Target, a DUF3846 domain-containing protein from Clostridium: MNVIVVKTNDTYQIVNINNDYRELQNIVGGLIEPVHPTIAYQTEMLLPGTLFIVDEEGLLKEKALNKFGTVLYNGNALNYYPIVGDLILIAETIHMEDFRGLTDEEIDQFKVRLKAFGIKEVSTDGKED

Starting binder, a nanobody (VHH): QLQLQESGPGLVKPSETLSLTCTVSGGSIIFILSLWGWIRQPPGKGLEWIGHIIGGLHTVYEPSLENRVTISVDTSKNQFSLKLSSVTAADTAVYYCARLGVTGTVDHRGQGTLVTVSS

This is the structural model for those sequences.
Amino acid sequence: MNVIVVKTNDTYQIVNINNDYRELQNIVGGLIEPVHPTIAYQTEMLLPGTLFIVDEEGLLKEKALNKFGTVLYNGNALNYYPIVGDLILIAETIHMEDFRGLTDEEIDQFKVRLKAFGIKEVSTDGKED
Amino acid sequence: QLQLQESGPGLVKPSETLSLTCTVSGGSIIFILSLWGWIRQPPGKGLEWIGHIIGGLHTVYEPSLENRVTISVDTSKNQFSLKLSSVTAADTAVYYCARLGVTGTVDHRGQGTLVTVSS
């Protein structure tokens, strides 16, 4: 399944993984925490049926700020709850019983939002952009 | 109804800093996650995106201007600002403040203000 990894250094990468929570844990570097920030759906920064995943203990581990995740989580620039560490843009099934990969359309829509946020794609294995 | 109004000096000397303020009324710059930005139109040219600020937290600038441009917010006044340093005649333009959609398209803008860079 395809997911988007948004890193703390203002880059992102499209990664193909198995639908296995251990692969998600390896990416975030800890136990996974699904996040469904209401404001991100209301402002259309996060697509319907999608969410982001972070390290559950990222603050305790003193991970770097994720600017993209922090903006998605908060609706206010004055007092914000920090989202830290690398995050995964992913989707859920209709009943929220399992994760699913992002569709090509969802990926294209997230690329536009990431570009508007000034986050650059890191190409691997000869992929462009 | 959301309204944006540019203010600042209409004449700036070469090598000095261009400074403009956008006053937002009919909506809060901090209430809803929005992109608040600056665009300009040089004489005889199309619109050029300068940059924007997201949630008062993150700025994105046109790469060719990145070293000379600063966008900031004053939440107490519901305002955001543009500073463009080391100006030349090439920076003469009509300047607009704008709200952008999440995809970077302009959905509201001010009337514009002419800034002339001249000795």

The site combined helical target residues, including Thr43, Lys67, Val71, Val112, Ala116 and Phe117, with loop residues such as Met45, Leu78 and Gly118. In the starting complex, the binder's CDR2 gathered around target Phe117, CDR1 lay against Thr43, Val71 and Leu78, and CDR3 reached Met45 and Val112. Residues are numbered sequentially along each chain, not by an antibody scheme.

All structures and binding outcomes described here were computed, and none was measured. Each variant was made from and ranked against the current lead, initially the starting binder.

## Round 1: I54K and H58Y

With I54K and H58Y together in CDR2, predicted affinity was far lower. Binder Ile54 and His58 had both rested against target Phe117, and His58 had also contacted Lys67 and hydrogen-bonded to the Phe117 backbone. The variant could not be placed reliably on the target. A charged lysine beside an aromatic ring may have been costly to bury, but the two substitutions were not tested separately.

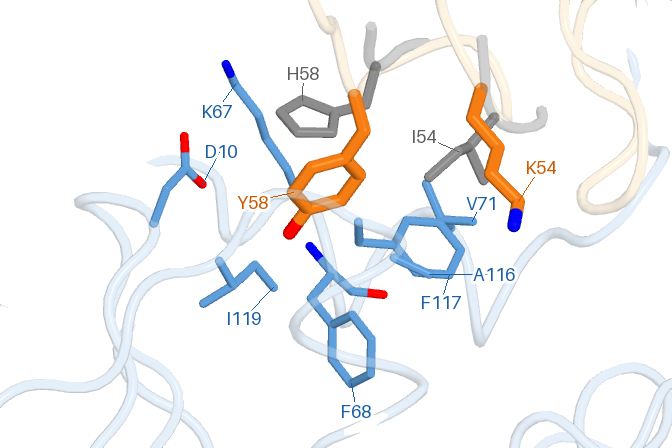
I54K and H58Y near target Lys67, Val71 and Phe117, with old side chains in gray, new ones in orange and target residues in blue. Throughout, dashed lines are the polar contacts of just the one model drawn; a bond that most other predictions lack is treated as absent in the text.

## Round 2: I30T

The CDR1 substitution I30T left predicted affinity about the same and was not kept. Binder Ile30 had leaned on target Leu78, whereas the smaller, more polar threonine only grazed Asn76. The hydrophobic contact with this loop therefore seemed to contribute little.

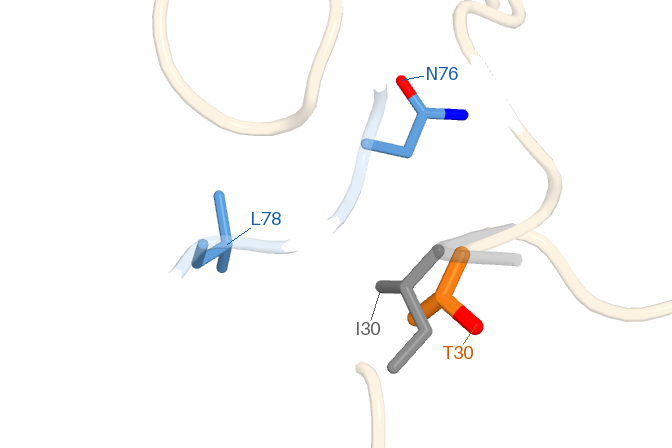
I30T beside target Asn76 and Leu78.

## Round 3: V60T

V60T, in CDR2, made the design less likely to bind, by the model. Binder Val60 had sat against target Phe117 and Gly118, and no dependable arrangement emerged with threonine. Threonine has nearly the shape of valine but replaces a methyl group with a hydroxyl, which suggested that polarity was unwelcome here.

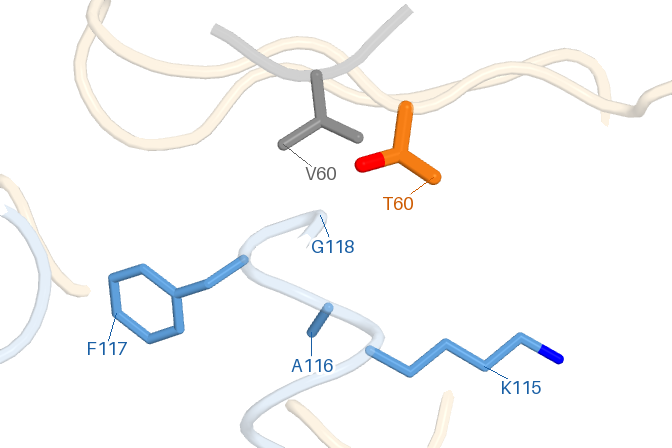
V60T with the target segment from Lys115 to Gly118.

## Round 4: G56R

The predicted effect of G56R in CDR2 was neutral, and the current lead stayed. Binder Gly56 had been in marginal contact with target Ala77, and arginine merely skimmed Asn76, Ala77 and Leu78. Elsewhere, the backbone of binder Ile29 gained a hydrogen bond to target Asn76, binder Leu33 traded target Val71 for Gly75, and binder Ile30 left target Leu78. These shifts may have offset one another.

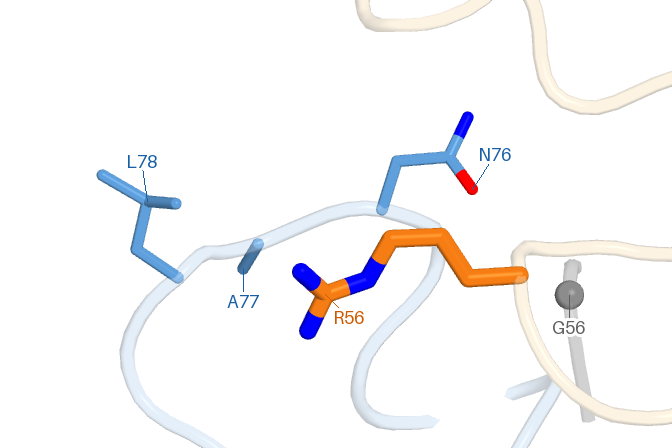
G56R alongside target Asn76, Ala77 and Leu78.

## Round 5: I30S

With I30S in CDR1, the design was about as likely to bind as before, by the model, and isoleucine was retained. Serine gave up the contact with target Leu78 and only brushed Ala77. As with threonine, the result implied that binder position 30 did not need a large hydrophobic side chain.

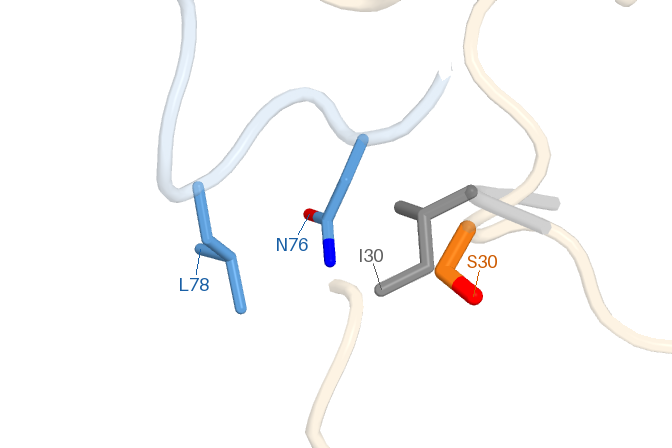
I30S near target Asn76 and Leu78.

## Round 6: H52Y

Predicted affinity was lower after the CDR2 substitution H52Y. Binder His52 had formed a hydrogen bond to the backbone of target Ala116, while the tyrosine variant had no trustworthy bound structure. A backbone partner has little freedom to move, so the longer tyrosine plausibly could not reproduce the geometry of that bond.

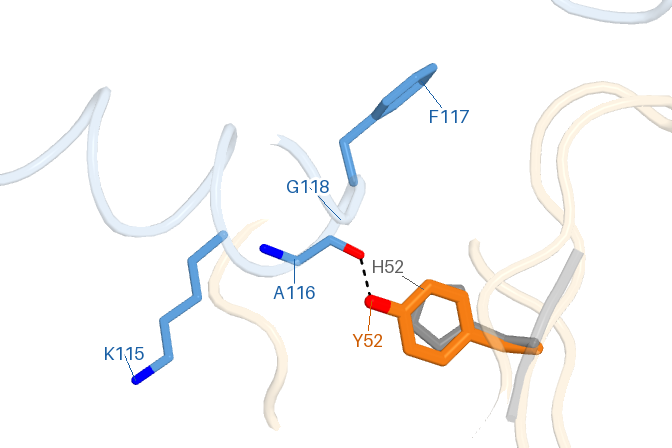
H52Y with target Lys115, Ala116, Phe117 and Gly118.

## Round 7: I54M and T103M

Combining I54M in CDR2 with T103M in CDR3 had a strongly negative predicted effect. Binder Ile54 had contacted target Phe117, and binder Thr103 had contacted target Val112. The new complex was too uncertain for its contacts to be read. Both substitutions replaced a compact, branched side chain with a longer, flexible one that may have fitted poorly, but either or both could have caused the loss.

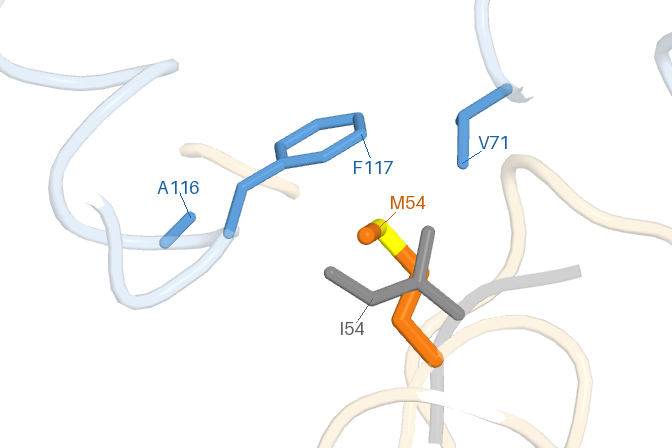
I54M among target Val71, Ala116 and Phe117.

## Round 8: V60N

V60N in CDR2 lowered predicted affinity. Where binder Val60 had covered target Phe117 and Gly118, the position of the asparagine could not be established with confidence. Together with V60T, this pointed to a preference for a nonpolar side chain, probably because a polar group would shed water here without finding a partner.

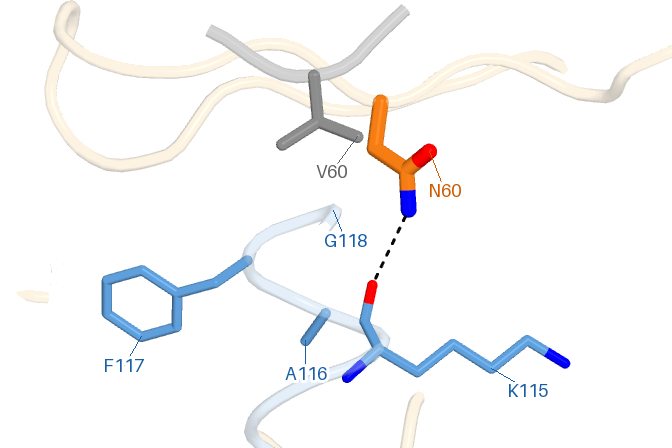
V60N near target Ala116, Phe117 and Gly118.

## Round 9: L35I

By the model, the CDR1 variant L35I was less likely to bind, so the starting binder remained the current lead. Binder Leu35 had made only glancing contact with target Ala116, and the variant gave no reliable complex. The contacts did not explain the loss, although isoleucine branches closer to the backbone and may have fitted differently.

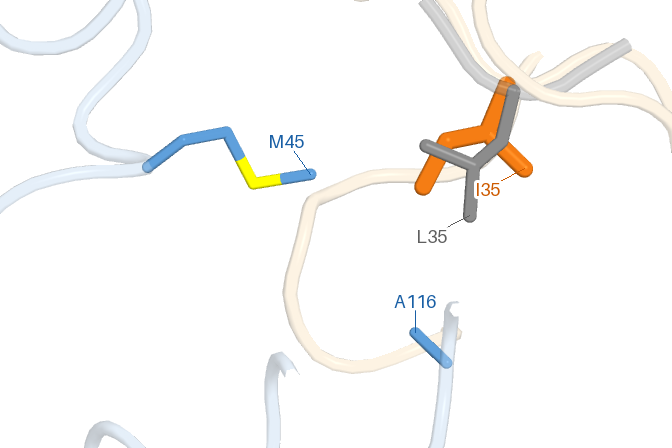
L35I with target Met45 and Ala116.

## Round 10: I32Q

I32Q in CDR1 gave higher predicted affinity, and this variant became the current lead. Binder Ile32 had scarcely reached target Thr43 and Gly75, whereas glutamine settled against the helical residues Ile39 and Thr43. The neighbouring binder Leu33 also gained contacts with target Ala40 and Gly75. Glutamine's greater reach probably let it lie along the helix while its amide could stay near water.

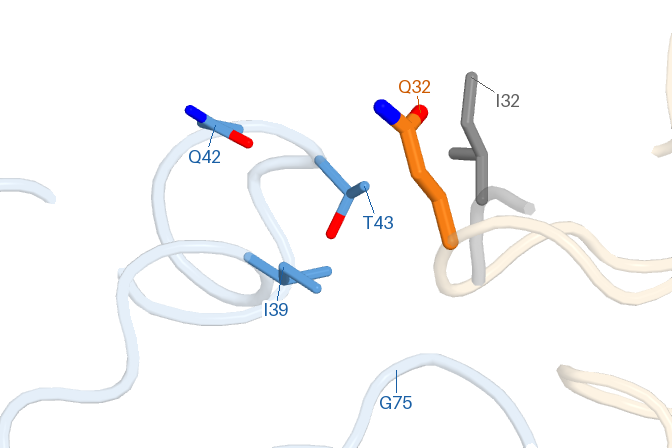
I32Q beside target Ile39, Gln42, Thr43 and Gly75.

## Round 11: L35F

The predicted effect of L35F in CDR1 was positive, and it was carried forward with I32Q. In the current lead, binder Leu35 had been at the limit of contact with target Met45 and Ala116, and phenylalanine pressed against both. The larger ring appeared to fill a nonpolar gap that neither leucine nor isoleucine could span.

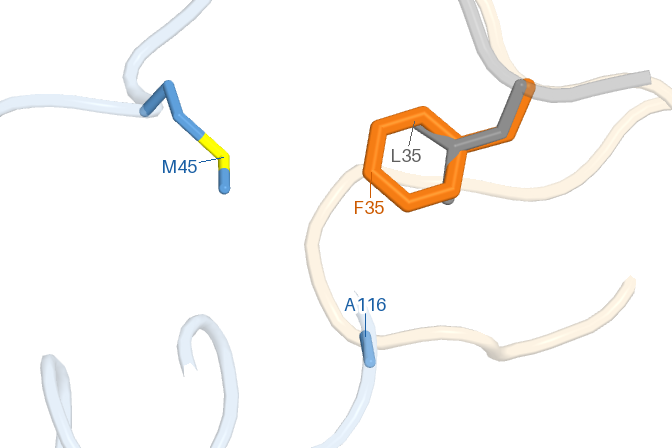
L35F near target Met45 and Ala116.

## Round 12: F35A

F35A made the design far less likely to bind, by the model, and phenylalanine was retained. Alanine kept no persistent contact with the target, abandoning Met45 and Ala116. Other interactions of the current lead also disappeared: the hydrogen bond from binder Gln32 to target Gln42, and the contacts of binder Leu33 and Leu57 with target Ile39 and Asn76, respectively. Bulk at position 35 thus seemed to support the surrounding interface as well.

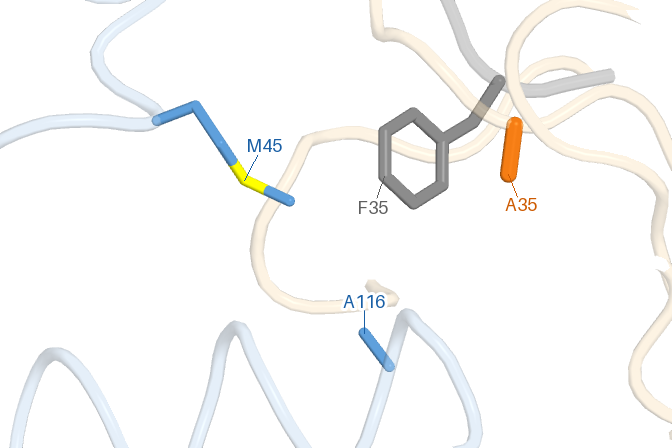
F35A beside target Met45 and Ala116.

## Round 13: G104Y

With G104Y in CDR3, predicted affinity was lower. Binder Gly104 had only approached target Ala116, while tyrosine lay against Lys115 and Ala116 and hydrogen-bonded to the Lys115 backbone. These added contacts did not account for the outcome. The bulky ring may have carried a cost in loop geometry or desolvation that outweighed them.

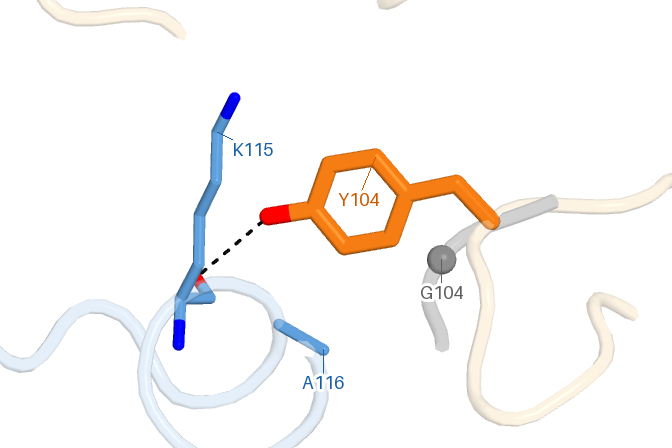
G104Y with target Lys115 and Ala116.

## Round 14: G55V and L57V

The CDR2 pair G55V and L57V made the design more likely to bind, by the model, and joined I32Q and L35F in the current lead. Binder position 55 stayed peripheral, with glycine skirting target Gly75 to Ala77 and valine just reaching Asn76. Binder position 57 changed partners, from target Val71, Asn76 and Ala77 to Leu78 and Phe117.

Elsewhere, binder His58 gained a hydrogen bond to target Lys67, and binder Val102 and Thr103 gained contacts with target Glu44 and Arg113, respectively. In CDR1, Ile30 and Leu33 parted from target Leu78 and Ile39, and Gln32 lost its hydrogen bond to target Gln42. The binder seemed to have reseated in favor of CDR2 and CDR3, although neither substitution could be credited alone.

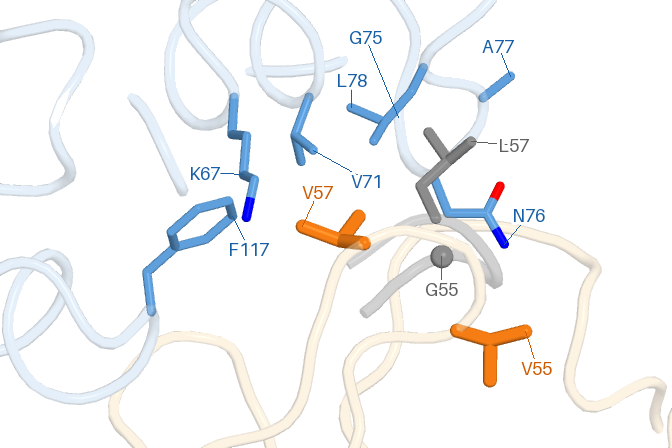
G55V and L57V among target Val71, Asn76, Ala77, Leu78 and Phe117.

## Round 15: G104L

Predicted affinity was essentially unchanged by G104L in CDR3, which was not adopted. Leucine turned the faint contact of binder Gly104 with target Ala116 into a full one. As with tyrosine in an earlier lead, extra contact at this position brought no predicted benefit.

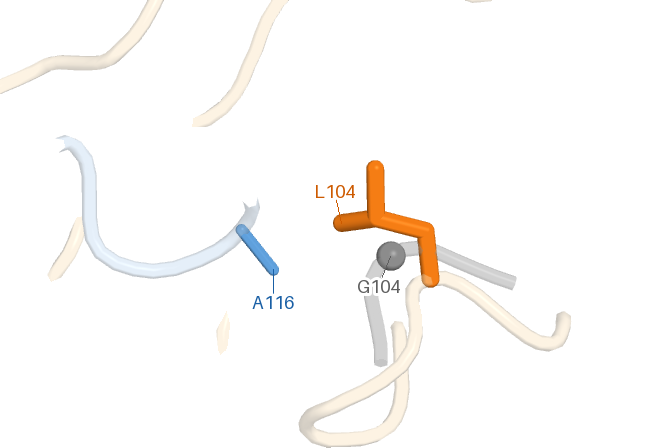
G104L next to target Ala116.

## Round 16: L33K

The CDR1 substitution L33K had a large negative predicted effect. Binder Leu33 had bridged target Met45 and Val71, whereas lysine lay against Thr43, and the hydrogen bond from binder His58 to target Lys67 was lost. A charged side chain was probably unable to take leucine's place between these hydrophobic residues.

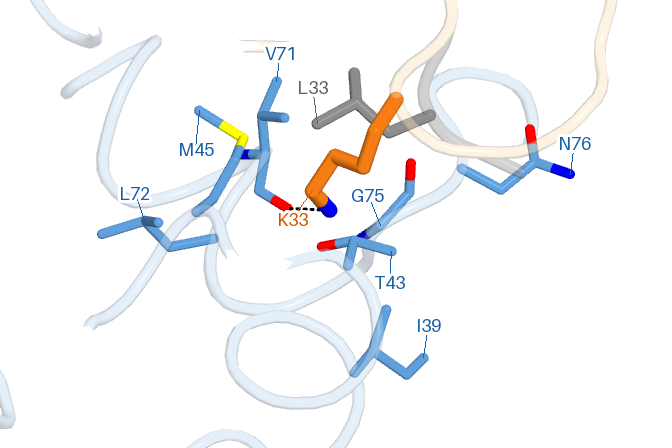
L33K among target Ile39, Thr43, Met45 and Val71.

## Round 17: H58R

H58R in CDR2 had no appreciable predicted effect, and histidine was retained. Binder His58 had hydrogen-bonded to target Lys67 and the Phe117 backbone while resting on Phe117. Arginine still lay against Phe117, formed a salt bridge with target Asp10 and hydrogen-bonded to the Gly118 backbone, but it also brought a positive charge close to Lys67. That repulsion and the loss of histidine's bonds may have cancelled the gains.

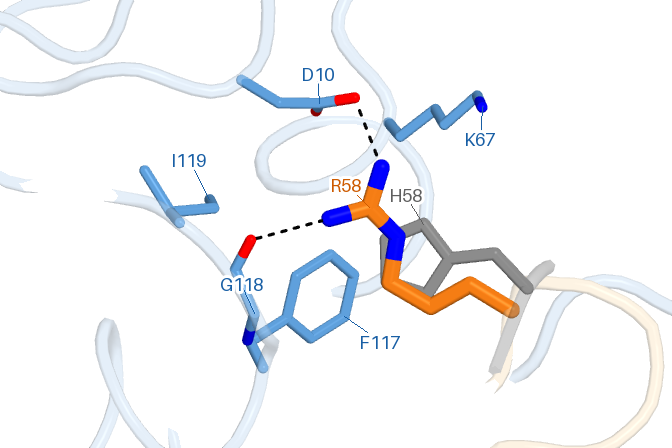
H58R with target Asp10, Lys67, Phe117 and Gly118.

## The resulting design and the target's preferences

The highest-ranked design carried I32Q, L35F, G55V and L57V: QLQLQESGPGLVKPSETLSLTCTVSGGSIIFQLSFWGWIRQPPGKGLEWIGHIIVGVHTVYEPSLENRVTISVDTSKNQFSLKLSSVTAADTAVYYCARLGVTGTVDHRGQGTLVTVSS

Its predicted affinity was far higher than that of the starting binder, and its interface was modelled with moderate confidence.

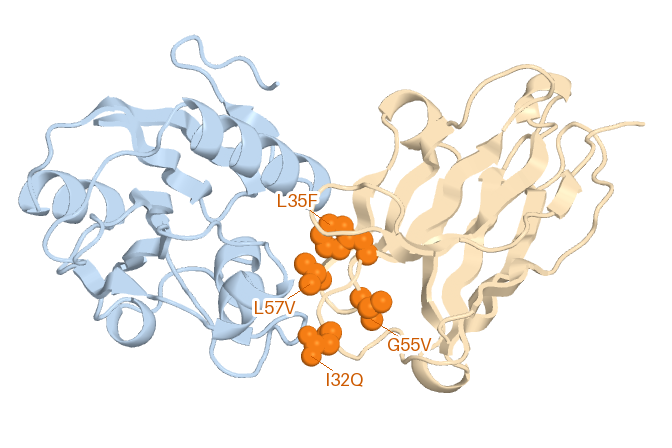
The whole final complex, with the target in pale blue, the binder in pale orange and the side chains that differ from the start as orange spheres.

The predictions favored a binder that covered target Met45, Val71, Ala116 and Phe117 with well-fitted nonpolar side chains. In CDR1, this meant leucine at 33 and a large aromatic ring at 35. Glutamine was preferred to isoleucine at 32, although it was not among the main contacts of the final complex. In CDR2, compact hydrophobic residues at 54, 57 and 60 lined target Phe117, Leu78 and Gly118, while His52 and His58 supplied hydrogen bonds to the target backbone, with arginine a comparable option at 58. In CDR3, Val102 met target Glu44 and Met45, and Thr103 met Val112 and Arg113. The evidence for binder positions 54, 55, 57 and 103 came only from paired substitutions, and 102 was never varied.

The predictions disfavored lysine at binder position 33, alanine or isoleucine at 35, tyrosine at 52 or 104, polar residues at 60, and both pairs that replaced Ile54. Positions 30 and 56 tolerated the substitutions tried without benefiting from them. Overall, the model favored filling the hydrophobic center of the site and preserving the backbone hydrogen bonds beside it over adding contacts at its margins.